Substitutions in an antibody Fv designed against a Cro/CI family regulator

The target was a Cro/CI family transcriptional regulator from Enterobacterales: MRKTTVIKHFRGTVATATALNVSKSTVSLWGDVIPWKYALLIAAATAGSVPFNWKDYPELTPVFKPQQRTSKRG

The starting Fv, numbered sequentially along each chain, was: VH: EVQLVQSGAEVKKPGASVKVSCKASGINFKLQFMHWVRQAPGQGLEWIGYIVPLGSYKTYRRKFQGRVTMTADTSTSTVYMELSSLRSEDTAVYYCARDDMDSPVGERIEYWGQGTLVTVSS VL: DVQVTQSPSSLSASVGDRVTITCRSSQSLLYSDDNYGLSWYLHKPGKAPQLLIYEASKRASGVPDRFSGSGSGTDFTLTISSLQPEDFATYYCQQDYGSLPTFGQGTKVEIK

Folding the sequences together gives this model.
């Protein structure tokens, strides 16, 4: 899950921090790929509108190898 | 202030079940990773599983799958861990714990309940 | 499953001693977000575990600066620069890489 996707969805760093109940500095310190626990919480909070992509986190394959709902047509 | 208050000690017979509660305060209950960890006498810490109250995400350690059930009641901000088919080796102090999501990794078990002693004996 | 193994299993030390505990994992603990999934805990009988170090080297809030963590990849170290009376406890490393958190077997630090 990319930081830019998340910030765009929630319309800013402060709004993202508020939605996750974390400080804005925590959100600001995220790298390009956000930590996996935030990715999971965001996917849950958005009912999959911001999807969790286990391919961004290959280290978590045994935990997050549920049925992936990827619809790609080219 | 984050507080996790667990239910009281329990004495059970082999083959029975136990359900331990953990009431959380001072947090956004739905947006948390709530872990359960135990320590048997003379043993180290053993992670059992976690539940995320939002979205029904649950992960259990393989040895407990089929015997452990974790649930959450958002109206009371309480998580539960039920362990069935109890054996004497399940005698332990059981802790609930919360991740501090104010870290870059988000995997930082910083807030712990006081522990619940479960004794399994004939 | 990722396994972590601590060394030593126990040690005896005096107040003021420098103590070093190692933790080795069965594979790299580096996440795709460039953080390490490795933490250190202190545990005393009758008390809840206390987080000391997270992300291999970051001190948790309120933890004295005599506690430090280092390491990368598969090899990690907790160092107590000058042991204090309250530091006699059992120490655990904990990984969060892969799928499931696991704790090391613990290192008991006893008074000499």
């Amino acid at each position: 899950m990319r930081k830019t996707t998340v910030i765009k969805h929630f319309r800013g760093t402060v709004a993202t921090a508020t939605a996750l109940n974390v400080s804005k500095s925590t959100v600001s310190l995220w790298g390009d790929v956000i930590p996996w626990k935030y990715a999971l919480l965001i996917a849950a909070a958005t009912a999959g509108s911001v999807p969790f992509n286990w391919k961004d986190y290959p280290e978590l394959t045994p935990v997050f190898k549920p049925q992936q709902r990827t619809s790609k047509r080219g | 202030e984050v507080q996790l208050v667990q239910s009281g000690a329990e004495v059970k017979k082999p083959g029975a079940s136990v359900k331990v509660s953990c009431k959380a305060s001072g947090i956004n209950f739905k947006l948390q990773f709530m872990h359960w960890v135990r320590q048997a006498p003379g043993q180290g810490l053993e992670w059992i599983g976690y539940i995320v109250p939002l979205g029904s995400y649950k992960t259990y350690r393989r040895k407990f799958q089929g015997r452990v059930t974790m649930t959450a009641d958002t109206s009371t901000s309480t998580v539960y861990m039920e362990l069935s088919s109890l054996r004497s080796e399940d005698t332990a102090v059981y802790y609930c714990a919360r991740d501090d999501m104010d870290s870059p990794v988000g995997e930082r078990i910083e807030y712990w309940g006081q522990g619940t002693l479960v004794t399994v004996s004939s | 499953d990722v396994q972590v193994t601590q060394s030593p299993s126990s040690l005896s030390a005096s107040v003021g001693d420098r103590v070093t505990i190692t933790c080795r994992s069965s594979q790299s603990l580096l996440y795709s977000d460039d953080n390490y999934g490795l933490s250190w805990y202190l545990h005393k009988p009758g008390k809840a575990p206390q987080l000391l170090i997270y992300e291999a080297s970051k001190r948790a809030s309120g933890v004295p600066d005599r506690f430090s963590g280092s390491g990368s990849g598969t090899d990690f170290t907790l160092t107590i620069s000058s042991l204090q009376p309250e530091d006699f406890a059992t120490y655990y490393c904990q990984q969060d890489y892969g799928s499931l958190p696991t704790f090391g077997q613990g290192t008991k630090v006893e008074i000499k």

All structures and binding outcomes described here were predicted by computation rather than measured.

The first mutant combined VH L54->V/M101->E. VH L54 had rested on target A44 and A45, while VH M101 lay against target K37, Y38 and L41, its backbone hydrogen-bonded to Y38. The mutant ranked far lower than the starting design, which remained the reference. No reliable binding geometry emerged. A carboxylate may be poorly tolerated among the largely nonpolar contacts of the methionine, although the shorter valine could also have contributed.

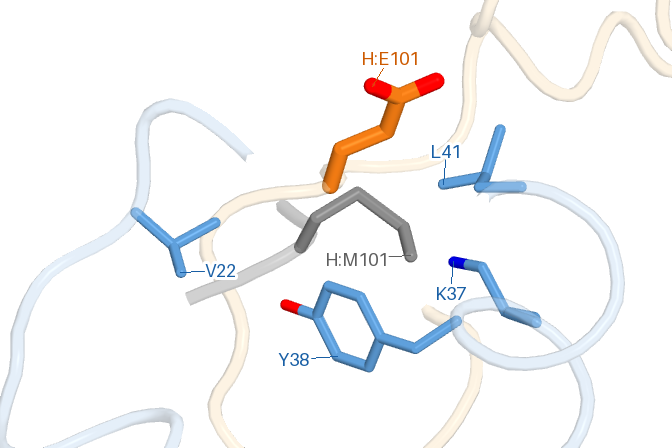
VH M101->E, with the old side chain in gray, the new one in orange, and target V22, K37, Y38 and L41 in blue. Throughout, dashed lines are the polar contacts of just the one model drawn; the text follows the consensus of the predictions, so the two can differ.

VH Q32->R replaced a CDR-H1 glutamine that only grazed target L41. Predicted affinity rose sharply, and this mutant became the reference. The arginine hydrogen-bonded to the backbone of target L20 and N21, probably because its long side chain could bring several donors to the carbonyls there. VH L31 gained contact with target A45 and VH V52 with target L41, whereas VH L54 left target A45 and VL Y31 lost its packing against target W36 and E59.

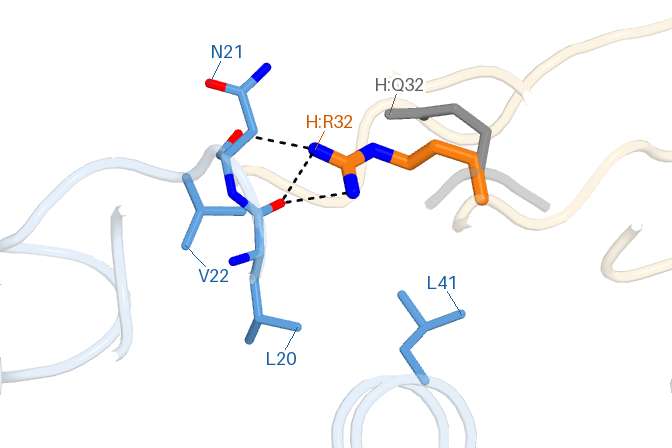
VH Q32->R beside target L20, N21, V22 and L41.

In VH V52->Y/V105->Y, the first valine had contacted target L41 and the second had brushed target P35. The pair came out far behind in the prediction. VH Y52 still met target L41, and VH Y105 lay against target P35 and hydrogen-bonded to the backbone of target L29 and G31. However, VH L31 lost target L20 and A45, and VH F33 lost target L41, suggesting that the added bulk disturbed CDR-H1 packing.

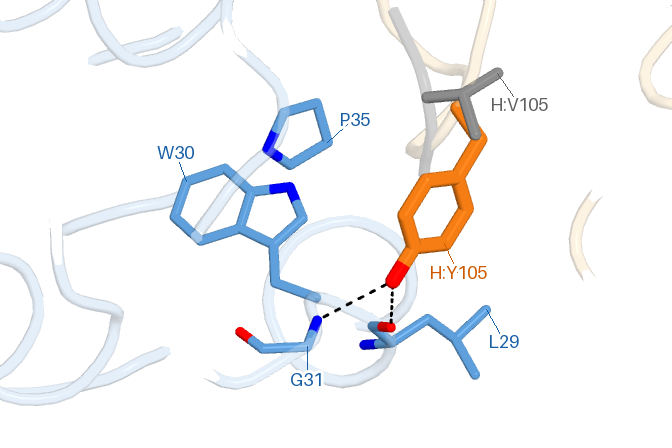
VH V105->Y with target L29, W30, G31 and P35.

VH L54->D/VL L100->V altered leucines that touched target A44 and V63, respectively. This mutant ranked lower than the reference. The aspartate found no stable partner, the valine scarcely reached target V63, and VH L31 lost hydrophobic contacts. Reduced nonpolar coverage was a plausible cause, but the two substitutions could not be separated.

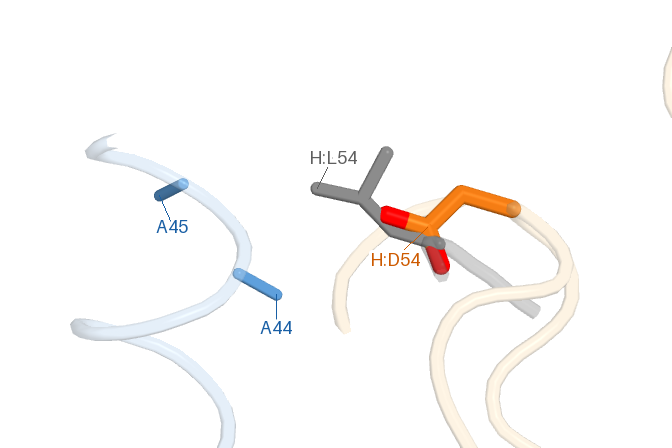
VH L54->D near target A44 and A45.

VH R32->I exchanged the arginine bonded to the backbone of target L20 and N21 for a branched hydrophobic residue. Predicted affinity fell steeply. Isoleucine made only glancing contact with target L41, and neighboring VH N28 and L31 lost packing. As with glutamine, the likely deficit was the missing hydrogen bonds to the target backbone.

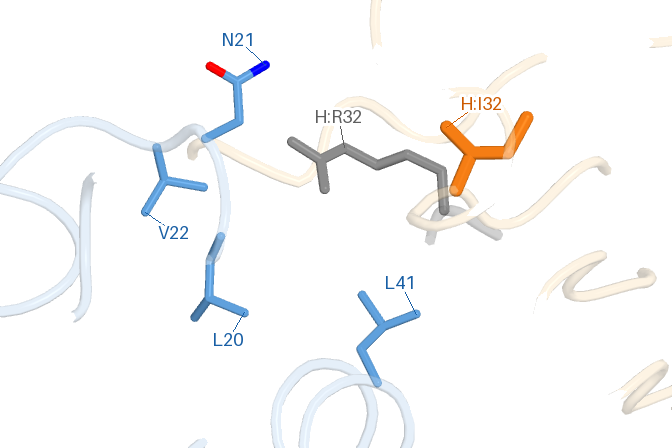
VH R32->I with target L20, N21, V22 and L41.

VH D102->N changed a CDR-H3 aspartate that touched target V22 and hydrogen-bonded to target S23 and T26. The mutant ranked about level with the reference and was not retained. Asparagine made only light contacts there, VL L100 lost target V63, and VH Y50 gained target L40. The negative charge appeared dispensable in this background.

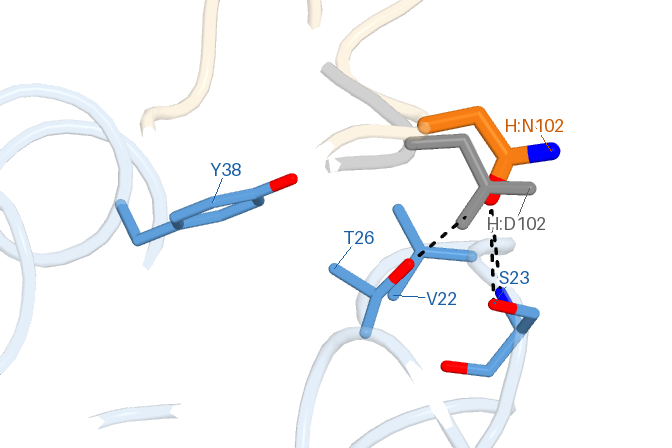
VH D102->N among target V22, S23, T26 and Y38.

VH F33->I replaced a CDR-H1 ring seated against W36, K37, L40 and L41 on a target helix. The substitution was predicted to diminish binding greatly. Isoleucine kept only target K37, and the Fv shifted. The broad aromatic side chain probably spanned adjacent helical turns in a way that isoleucine could not.

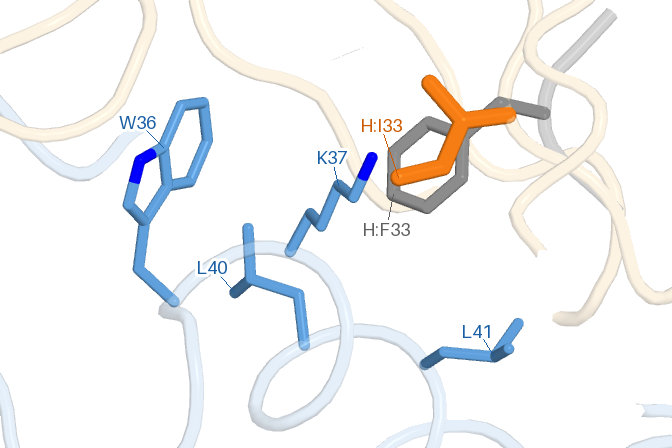
VH F33->I against target W36, K37, L40 and L41.

VH I109->R involved a CDR-H3 residue with no persistent target contact. The mutant came out ahead in the prediction and became the reference. Arginine likewise had no steady partner, but the Fv moved, losing the packing of VH N28 on target N21 and the backbone hydrogen bonds of VH M101 and S103 to target Y38. The contacts did not explain the gain.

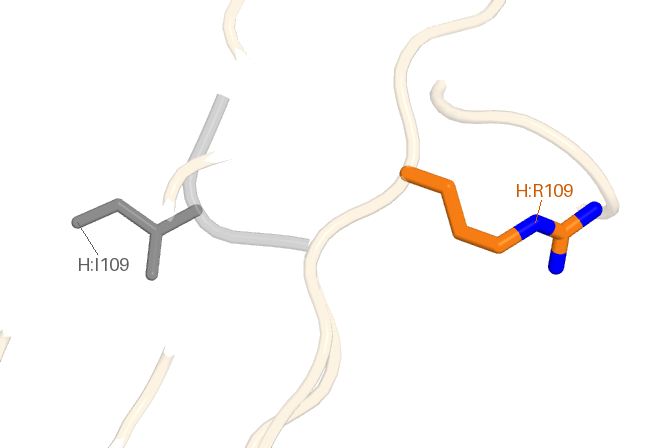
VH I109->R, with the old binder superimposed on the new pose and no target residue near enough to draw.

VH Y50->H changed a CDR-H2 tyrosine lying against target W36. Predicted affinity fell. Histidine still touched the tryptophan, but the binding geometry shifted and VL Y97 lost target E59, despite new contacts elsewhere. The smaller, more polar ring may have supported the indole less well.

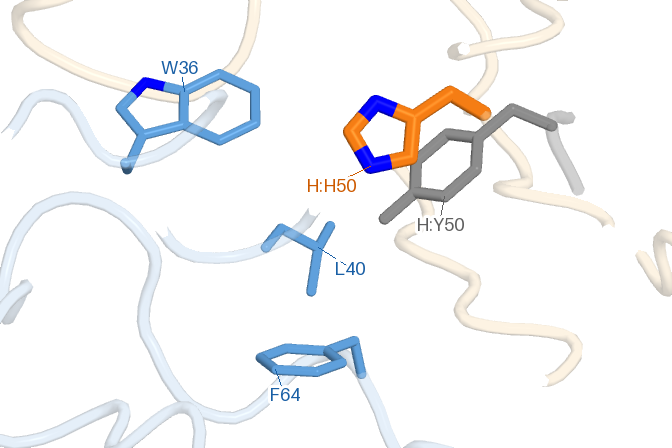
VH Y50->H with target W36, L40 and F64.

VH M34->F/VL S99->A paired a methionine lacking steady target contact with a CDR-L3 serine that touched target W36. Together the substitutions were predicted to boost binding, and both entered the reference. VH F34 made no stable contact, while VL A99 stayed against target W36. In the shifted complex, VH N28 regained target N21, and the backbones of VH M101 and S103 bonded to target Y38 and T26, respectively. Losses included the salt bridge from VH D99 to target K37. Alanine may have suited the nonpolar indole, or phenylalanine may have adjusted CDR-H1 from within, but neither was tested alone.

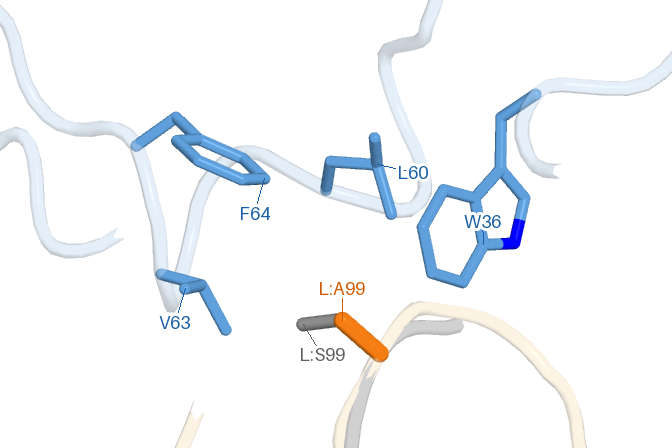
VL S99->A beside target W36, L60, V63 and F64.

VH P104->G replaced a CDR-H3 proline resting on target S25, T26 and L29. Predicted affinity was essentially unchanged, and the reference was kept. Glycine only skimmed those residues, and VH D102 lost its hydrogen bond to target T26. These contacts apparently contributed little, or added flexibility offset their loss.

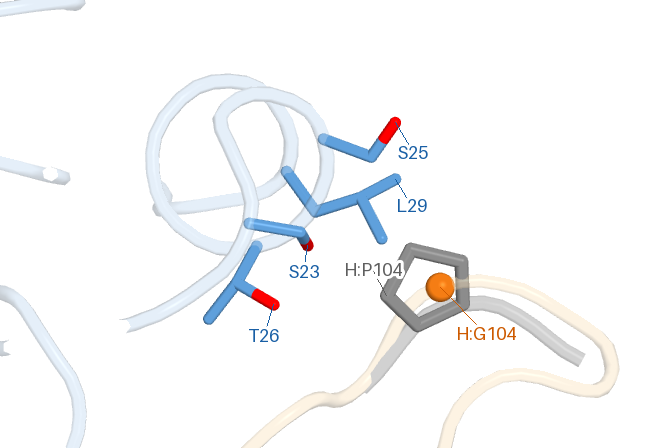
VH P104->G with target S23, S25, T26 and L29.

In VH K58->A/VL A99->V, the lysine had no consistent target partner and the alanine had touched target W36. The mutant ranked far lower. VL V99 met target V63 instead, and the Fv shifted, bringing VH R109 close to the like charge of target K37. Branched valine may have been too bulky for a site that accepted serine and alanine, though an effect of VH K58->A could not be excluded.

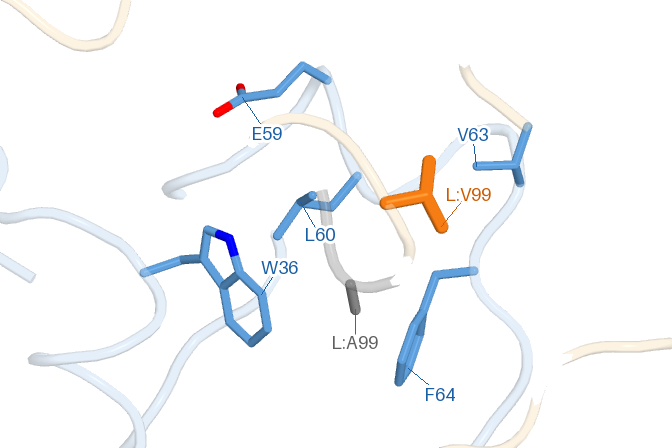
VL A99->V among target W36, E59, L60, V63 and F64.

VH Y57->V altered a CDR-H2 tyrosine that covered target L40, A44 and S71. It came out behind in the prediction. Valine retained only target L40, and CDR-H3 contacts rearranged, with VH P104 leaving target S25 and L29. The shorter side chain probably could not cover the same surface.

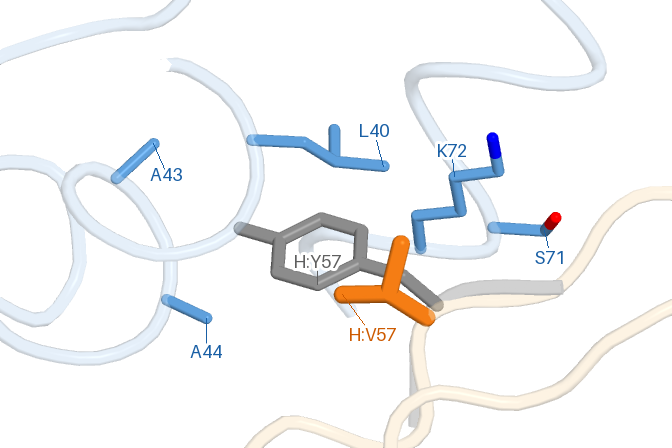
VH Y57->V near target L40, A43, A44, S71 and K72.

VL Y97->N replaced a CDR-L3 ring lying against target E59. The substitution was predicted to diminish binding. Asparagine hardly reached the glutamate, the Fv moved, and VH S103 lost its backbone bond to target T26. The ring likely provided a packing surface that a small amide lacked.

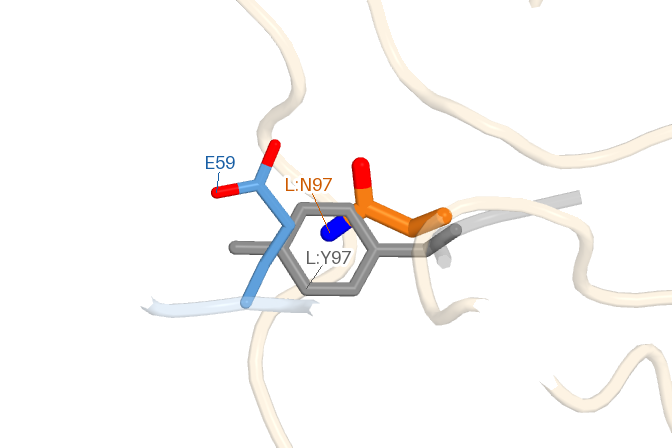
VL Y97->N beside target E59.

VH D100->L/D102->F changed two CDR-H3 aspartates. The first had lightly touched target V22, and the second had hydrogen-bonded to target T26 and the target S23 backbone. Predicted affinity fell sharply, and the complex could not be modelled with confidence. Since asparagine had been tolerated at VH 102, hydrophobic bulk or the loss of VH D100 seemed a likelier cause than removing the charge at VH 102 alone.

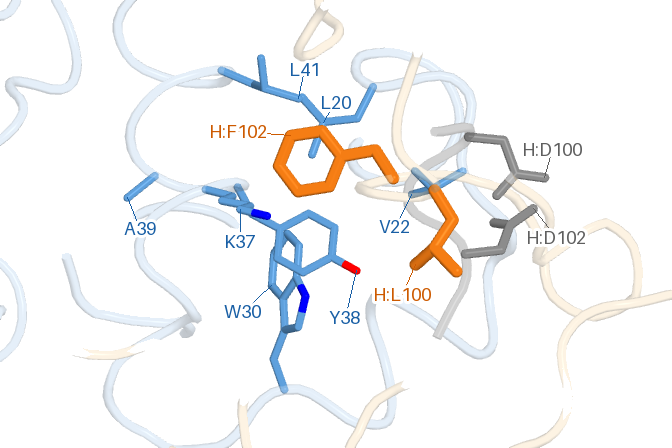
VH D100->L/D102->F superimposed on the earlier design's pose, with target L20, V22, W30, K37, Y38, A39 and L41.

The best design carried VH Q32->R/M34->F/I109->R and VL S99->A. It ranked far higher than the starting design and had a confidently predicted interface. Its sequence was: VH: EVQLVQSGAEVKKPGASVKVSCKASGINFKLRFFHWVRQAPGQGLEWIGYIVPLGSYKTYRRKFQGRVTMTADTSTSTVYMELSSLRSEDTAVYYCARDDMDSPVGERREYWGQGTLVTVSS VL: DVQVTQSPSSLSASVGDRVTITCRSSQSLLYSDDNYGLSWYLHKPGKAPQLLIYEASKRASGVPDRFSGSGSGTDFTLTISSLQPEDFATYYCQQDYGALPTFGQGTKVEIK

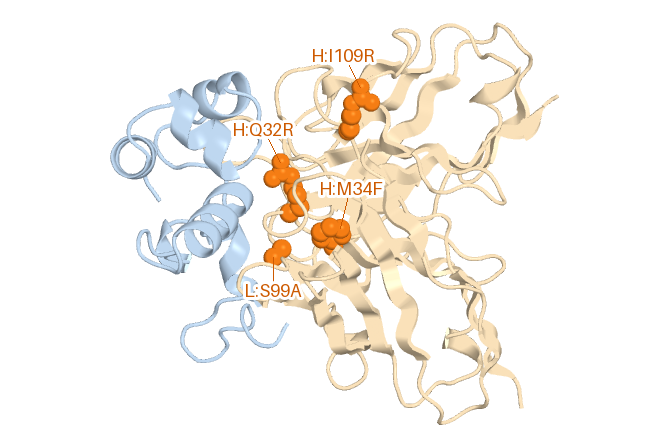
The final complex, with the target in pale blue, the binder in pale orange, and side chains that differ from the start as orange spheres.

Overall, the predictions favored broad nonpolar coverage of the target helix from W36 to A45, with aromatic rings at VH F33, Y50 and Y57. VH L31, V52, L54 and M101 completed that surface, although none was tested singly. The clearest polar preference was for arginine at VH 32, reaching the backbone of target L20 and N21. On the light chain, the predictions favored VL Y97 against target E59 and, on the evidence of paired substitutions, a small residue at VL 99 beside target W36 and leucine at VL 100 against target V63. VH R109 was preferred without a clear structural reason, and VH 102 and 104 tolerated asparagine and glycine, respectively. The predictions argued against shrinking the aromatic contacts or removing VH R32 and, less certainly, against acidic residues facing the nonpolar helix surface or added bulk at VH 52, 100, 102 and 105 and VL 99.